The target is a response regulator from Rhodocyclales.

Target sequence: MPSPATILLVDDSRASRMLCASVMRSQRPDLNLLEAGNGEAALEILSTARPDLAVLDMNMPGISGLELAEKIRVSHPDITLALLTANVQEAIQRRAAGLGVRFFRKPIGEAVISDILQLLD

Starting nanobody, numbered sequentially along the chain: QVQLVESGGGLVQPGGSLRLSCAASGFTSDNVIFAWFRQAPGKEREGVSWLVLALNVPTYVDSVKDRFTISRHNANNTVYLQMNMLKPEDTAIYYCAAFVYDAYGSSPGDEEYWGQGTQVTVSS

Folding the sequences together gives this model.
């Protein structure tokens, strides 16, 4: 049952989401992309959709990317989670690892996006 | 000083074509996304097409794919939206926008610039 993979992008920066989407579609043109500007919008999307991968920014107003990841692990334990952040503190990396969240570093570019997309394989 | 000035809107019959232009000046970095958004009556403003300048990568929403083409001419700092096979549902105010981003992803570092909008009306 191969359908196009669905990715949820969660980042409060419109530019970051547009950049991610552009690079992702240039590498895999058939992706289905869902977008949220904050954690609450992301959870609303997840109430009706089941993406294969969620890519979360760490620093957002309201709940952080890690707080969102904790909530997703409760409600949707099967979704693959990636944290994409400029923040490389070891404490954040350890928390992500404890939640089974793959950690990726900004800047957003072709190489990091390629690595993220490999999580779908 | 960043400025975005749109032109090229107008009235056209279904199946017709228009080219929108956006004179984009005052940018000091290639970390810019140039975009066209549109807002139809009673609807929220939505992205239509955008170009990541540093990567020269265009993106289109599904409803305009294969009908619209975004491009940029560096010599005159102008972004274009070529719109072909226009439909009544393409009727909207079209906005040129530019999003300057921090390559390291800091949200407070992002800047958004918007033009004044140009009306496109597709009517028989």
């Amino acid at each position: 049952m191969p359908s196009p993979a669905t990715i949820l992008l969660v980042d409060d920066s419109r530019a970051s989401r547009m950049l991610c989407a552009s690079v992702m579609r240039s590498q895999r043109p058939d992706l289905n992309l869902l977008e949220a500007g904050n954690g609450e919008a992301a959870l609303e999307i997840l109430s009706t959709a089941r993406p294969d991968l969620a890519v979360l920014d760490m620093n957002m107003p309201g709940i952080s990317g890690l707080e969102l990841a904790e909530k997703i692990r409760v409600s949707h334990p099967d979704i693959t989670l990636a944290l994409l952040t400029a923040n490389v503190q070891e404490a954040i990396q350890r928390r992500a690892a404890g939640l089974g969240v793959r950690f990726f570093r900004k800047p957003i570019g072709e190489a990091v996006i390629s690595d993220i997309l490999q999580l779908l394989d | 000083q960043v400025q975005l000035v749109e032109s090229g809107g107008g009235l056209v019959q279904p199946g017709g074509s228009l080219r929108l232009s956006c004179a984009a000046s005052g940018f000091t970095s290639d970390n810019v996304i140039f975009a066209w958004f549109r807002q139809a009556p009673g609807k929220e403003r939505e992205g239509v097409s955008w170009l990541v300048l540093a990567l020269n990568v265009p993106t289109y929403v599904d409803s305009v794919k294969d009908r619209f083409t975004i491009s940029r001419h560096n010599a005159n700092n102008t972004v274009y939206l070529q719109m072909n096979m226009l439909k009544p549902e393409d009727t909207a105010i079209y906005y040129c926008a530019a999003f300057v981003y921090d390559a390291y992803g800091s949200s407070p570092g992002d800047e958004e610039y918007w033009g004044q909008g140009t009306q496109v009306t597709v009517s028989s």

All structures and effects on binding described here are computed, not measured.

The first mutant is V57I/Y104T. In the starting binder, V57 of CDR2 rests on target S22, and Y104 of CDR3 lies against target P107. By the model, the mutant is more likely to bind, and it becomes the running best. I57 reaches along the target helix to cover S22, V23 and S26, while T104 only grazes the target's A86, K106 and P107. The broader packing at 57 may explain the gain, though either mutation could be responsible.

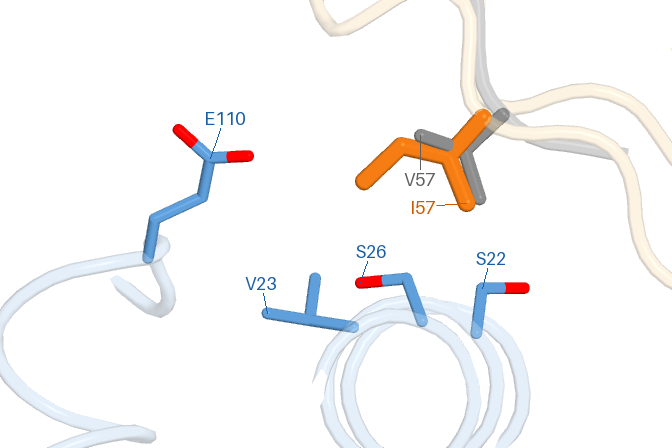
V57I beside target S22, V23, S26 and E110, with the old side chain gray, the new one orange and the target's residues blue. The close-ups each come from a single predicted structure, whose polar contacts are dashed; only those that persist from model to model count as bonds in the text.

S107T adds a methyl group to a CDR3 serine that brushes target N59. The predicted chance of binding stays about the same, so S107 is kept. T107 makes no lasting contact, and small gains elsewhere, at target R14 and A15, bring no evident benefit.

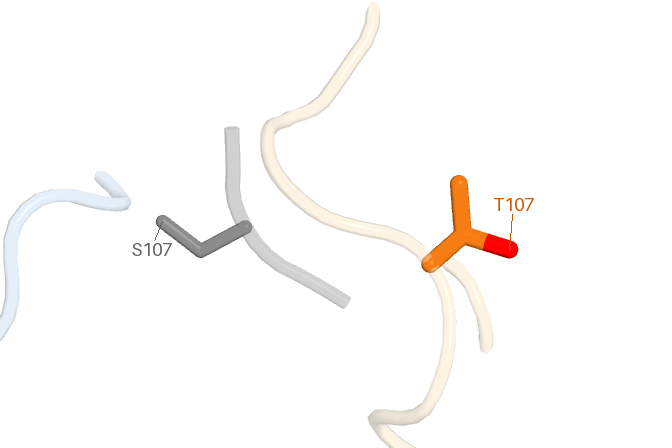
S107T, with the old binder laid onto the new pose and no target residue near enough to draw.

In I33T/S106T, the CDR1 residue I33 starts out against target A15, M18 and L19, whereas S106 of CDR3 has no regular partner. This mutant is far less likely to bind, by the model, and is dropped. The binder shifts to a different pose, with T33 disengaged and T106 skimming target Q89. A smaller, polar threonine probably suits the hydrophobic patch poorly.

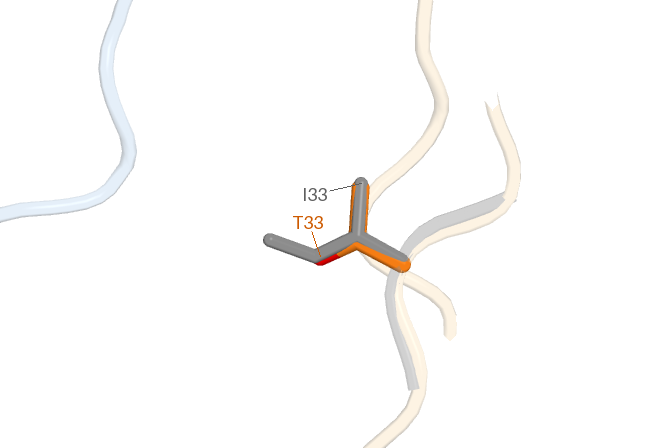
I33T, with the old binder laid onto the new pose and no target residue within drawing range.

T104I/G105D alters neighboring CDR3 residues: T104 lightly touches target A86, K106 and P107, and G105 brushes that same lysine. The model finds binding about as likely as before, and the running best stands. I104 remains marginal, and D105 forms no steady contact despite the nearby positive charge. Binder Y101 picks up target A15 to little effect.

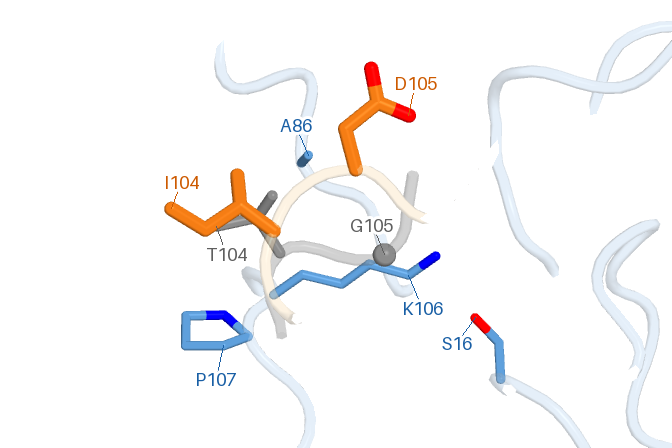
T104I and G105D with target S16, A86, K106 and P107.

I57Q puts a polar amide in place of the isoleucine covering target S22, V23 and S26. The modelled likelihood of binding hardly moves, and I57 stays. Q57 trades that packing for a hydrogen bond to target E110, while binder W50 loses its hydrogen bond to target S22. The exchange appears roughly even, suggesting that this position can use either kind of chemistry.

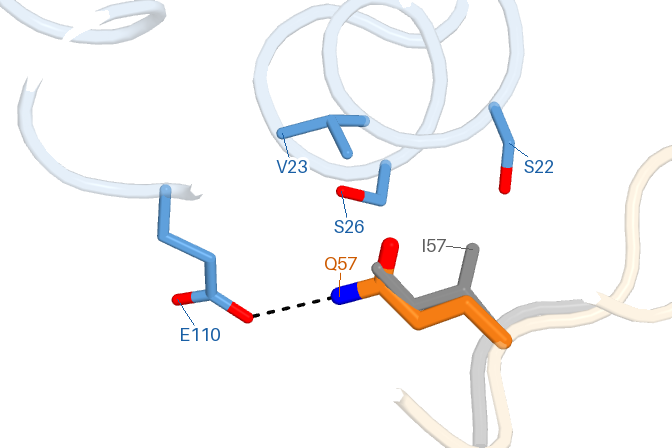
I57Q with target S22, V23, S26 and E110.

Next, I33T is made alone, again replacing the binder's isoleucine on target A15, M18 and L19. The model rates binding as much less likely, and I33 is retained. No reliable pose emerges. This mutation is therefore enough to do the damage without S106T, probably because threonine is shorter and presents a hydroxyl to a nonpolar surface.

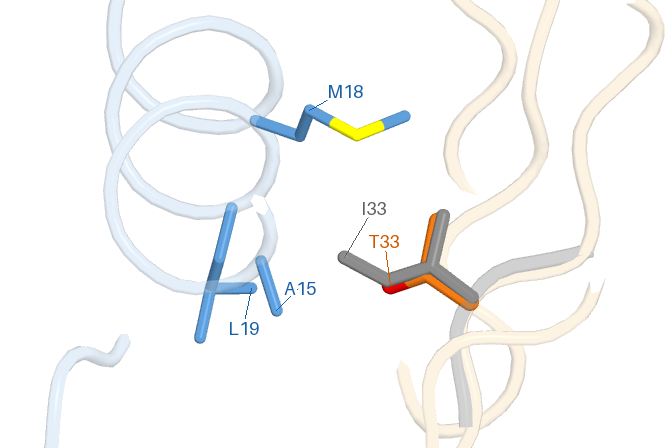
I33T laid onto the earlier design's pose, with target A15, M18 and L19.

F99L/E112S changes both ends of CDR3, where F99 lies against target R14 and M18 and E112 forms a salt bridge with R14. By the model, it is about as likely to bind as the running best, which remains in place. L99 keeps the same partners, but S112 loses touch. Binder F37 gains packing on target R14, and the backbone of binder Y60 hydrogen-bonds to target R25. The salt bridge seems dispensable here, although these other changes may be compensating.

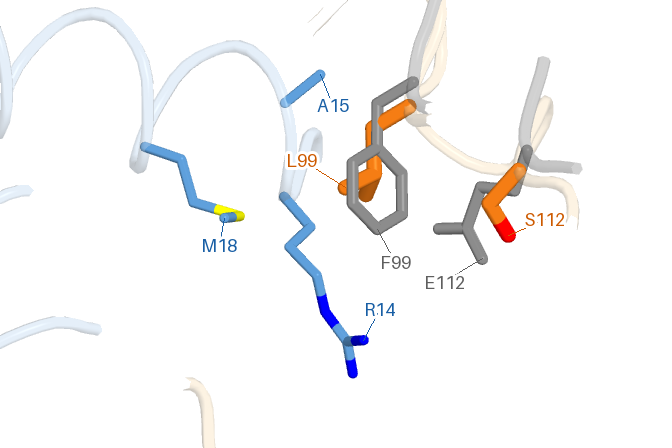
F99L and E112S with target R14, A15 and M18.

W50L/I57K mutates CDR2 twice. W50 packs against target M18 and hydrogen-bonds to both its backbone and target S22, while I57 covers target S22, V23 and S26. Binding becomes far less likely in the model, and neither mutation is kept. The complex has no dependable pose. Leucine lacks tryptophan's broad ring and hydrogen-bond donor, a plausible cause, but the lysine may contribute too.

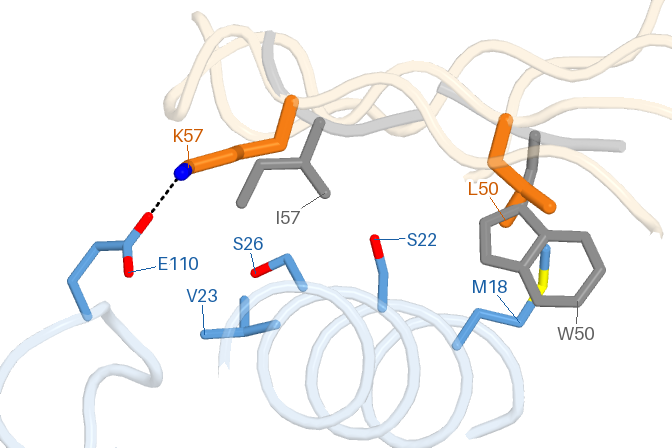
I57K and W50L with target M18, S22, V23, S26 and E110.

A103F enlarges a CDR3 alanine that just reaches target P107. The result is no more or less likely to bind, by the model, so the alanine stays. F103 does settle against target L19, P107 and I108, but the contacts do not explain why this extra packing earns nothing.

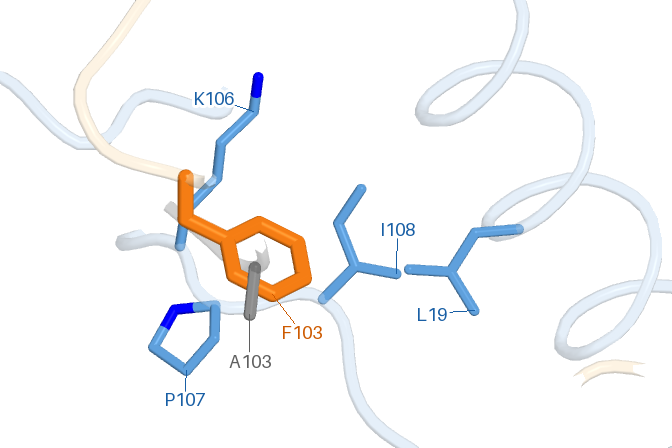
A103F, with the old binder laid onto the new pose, beside target L19, K106, P107 and I108.

W50Y/E112Q replaces the binder tryptophan that engages target M18 and S22, along with the glutamate paired with target R14. The model makes this mutant much less likely to bind, and it is set aside. Y50 still rests on M18 but loses the hydrogen bonds, and Q112 only grazes R14, although binder D110 gains contacts at target S13 and R14. Since an earlier mutant tolerated losing the salt bridge, position 50 is the likelier cause.

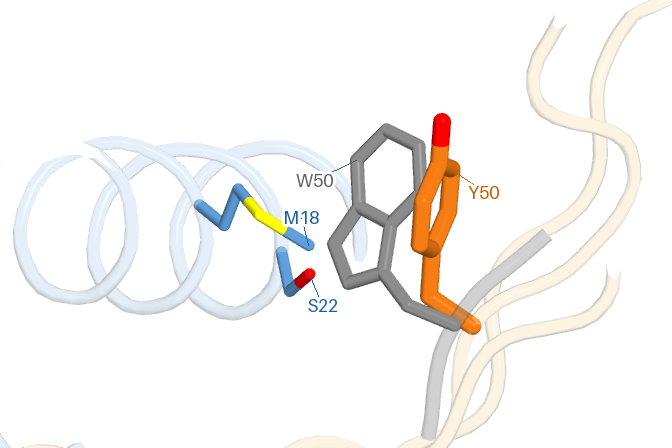
W50Y with target M18 and S22.

I33T/E112D shortens the binder's isoleucine on target A15, M18 and L19 and its glutamate at target R14. The predicted chance of binding falls steeply, leaving the running best unchanged. D112 preserves the salt bridge, but T33 is left with a faint touch on M18. New contacts from CDR3 to target A15 and S16 do not rescue the design, and I33T alone could account for the loss.

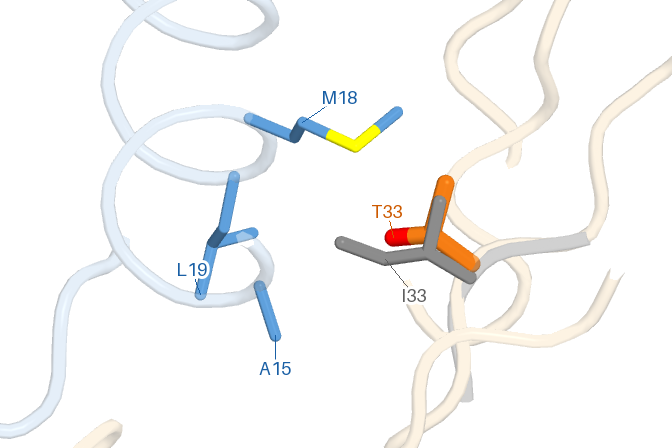
I33T with target A15, M18 and L19.

F99M swaps the binder's aromatic ring on target R14 and M18 for a flexible, sulfur-containing chain. This mutant is more likely to bind, by the model, and takes over as the running best. M99 has the same partners, so the contacts alone do not explain the gain. Methionine may mold itself better to these long side chains.

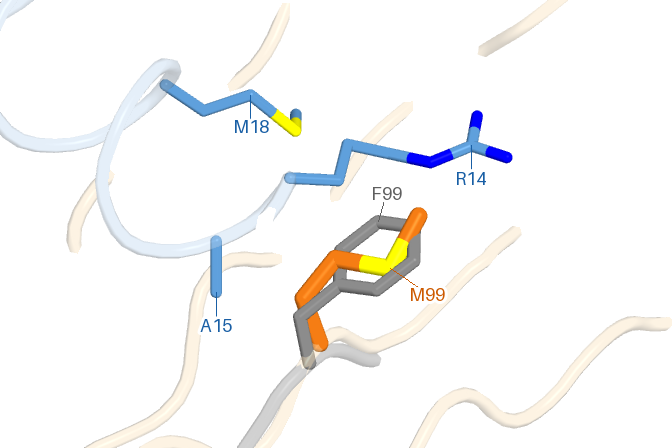
F99M with target R14, A15 and M18.

A35G/Y101F trims A35 of CDR1, which brushes target M18, and Y101 of CDR3, which rests on target L19. The model judges binding far less likely, and both original residues stay. Neither G35 nor F101 holds a contact, while binder K65 gains a hydrogen bond to the backbone of target P29. Glycine might loosen the nanobody's strand, or the tyrosine hydroxyl might help position CDR3; this mutant cannot separate the two.

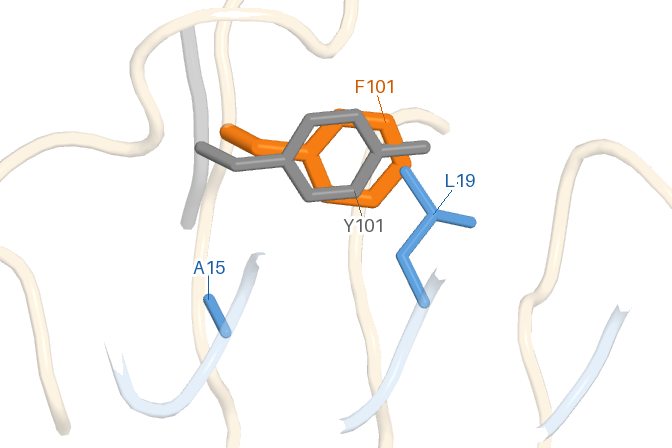
Y101F with target A15 and L19.

D110K/E112R reverses two CDR3 charges, at D110, which hydrogen-bonds to target S13, and E112, which pairs with target R14. By the model, the mutant is much less likely to bind, and it is discarded. K110 loses contact, R112 presses against the like-charged R14, and binder F37 comes off target M18. Repulsion probably costs more than simply removing the salt bridge, though the lost hydrogen bond may also matter.

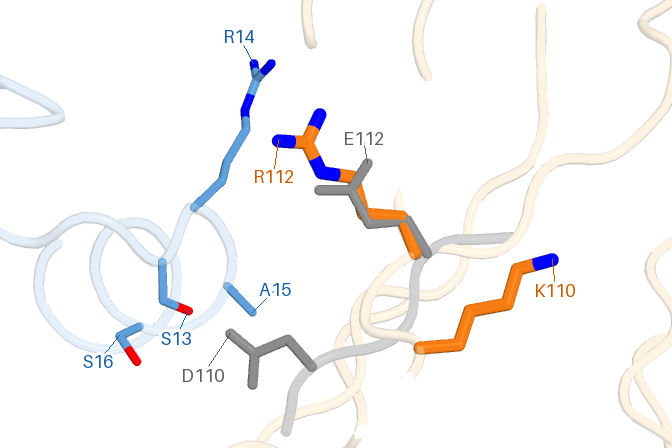
E112R and D110K with target S13, R14, A15 and S16.

W50I/M99W changes binder residues that share target M18, with W50 also bonding to target S22 and M99 also lying on target R14. The modelled likelihood of binding drops sharply, so the running best holds. I50 hardly reaches M18, and W99 keeps M18 but loses R14. Binder F37 and I57 also lose packing, despite gains by binder Y101 and D110. A tryptophan at 99 apparently cannot stand in for the one at 50, and may itself be too bulky.

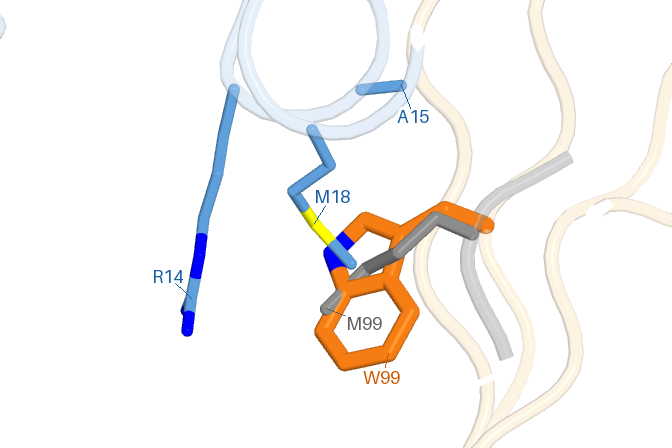
M99W with target R14, A15 and M18.

D102E/P108N changes CDR3 residues that have no steady contact with the target. The model finds this mutant more likely to bind, making it the new running best. E102 and N108 also stay clear of the target, so contacts offer no explanation. One or both may alter the shape or flexibility of the loop.

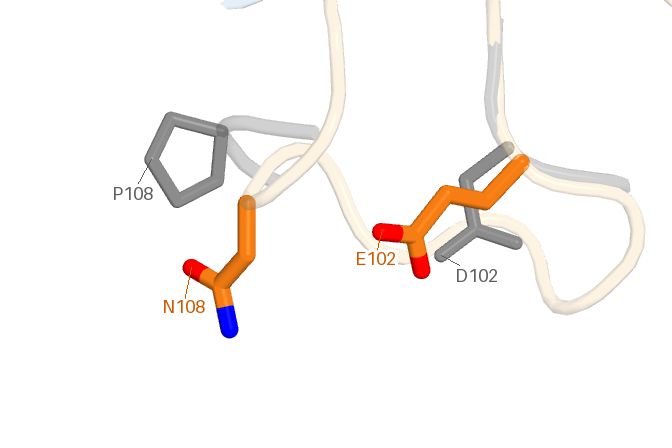
P108N and D102E, with no target residue near enough to draw.

W50S places a small polar residue where the binder's tryptophan packs against target M18 and hydrogen-bonds to its backbone and to target S22. Binding is less likely, by the model, and W50 is kept. S50 only skims those residues, binder F37 loses target M18, and binder T59 loses its hydrogen bond to target S22. The large ring seems to support its neighbors' contacts as well as making its own.

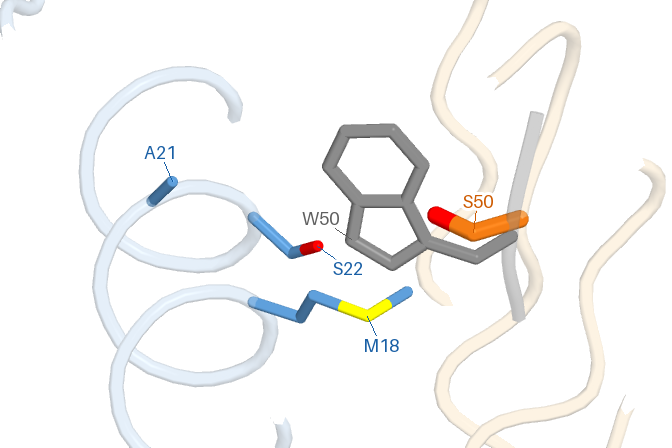
W50S with target M18, A21 and S22.

I57T/S107T puts threonine at binder I57, which covers target S22, V23 and S26, and at binder S107, which now brushes target D12 and S13. The mutant comes out less likely to bind in the model and is not carried forward. T107 packs against S13, but T57 merely grazes S22 and S26. Binder W50 loses its bond to target S22, and binder E112 its packing on target R14. S107T was neutral earlier, so the likelier cause is T57, perhaps too short to pack like isoleucine or reach like glutamine.

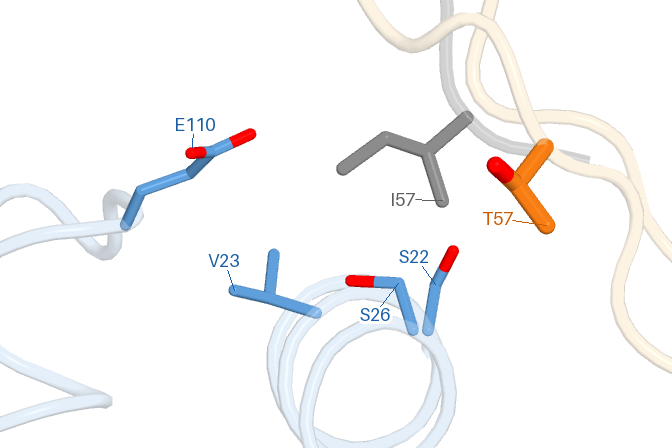
I57T with target S22, V23, S26 and E110.

The best design overall is V57I/F99M/D102E/Y104T/P108N. By the model, it is far more likely to bind than the starting nanobody, and its interface is predicted with confidence.

Final sequence: QVQLVESGGGLVQPGGSLRLSCAASGFTSDNVIFAWFRQAPGKEREGVSWLVLALNIPTYVDSVKDRFTISRHNANNTVYLQMNMLKPEDTAIYYCAAMVYEATGSSNGDEEYWGQGTQVTVSS

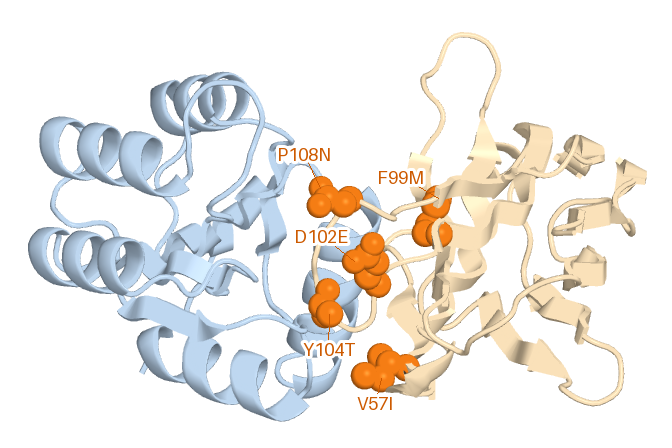
The whole final complex, with the target pale blue, the binder pale orange and the side chains that differ from the start as orange spheres.

The predictions favor a binder that covers the target's helix from R14 to S26, centered on M18 and L19. At binder position 33 they favor hydrophobic isoleucine against target A15, M18 and L19. At 50 they favor tryptophan, which combines broad packing on target M18 with hydrogen bonds to its backbone and to target S22. Flexible methionine is preferred to phenylalanine at 99, against target R14 and M18, and isoleucine or glutamine serves at 57. Around these, binder F37 packs against target R14 and M18, binder V52 and Y101 cover target L19, and binder T59 hydrogen-bonds to target S22.

Near target S13 and R14, the model favors keeping the binder's acidic D110 and E112 over making both positive, although the salt bridge itself is not always needed. It also disfavors threonine at binder position 33, smaller residues at 50 and the A35G/Y101F pair. Extra bulk toward the target's P107 loop brings no predicted benefit, whereas CDR3 residues that do not touch the target can still matter.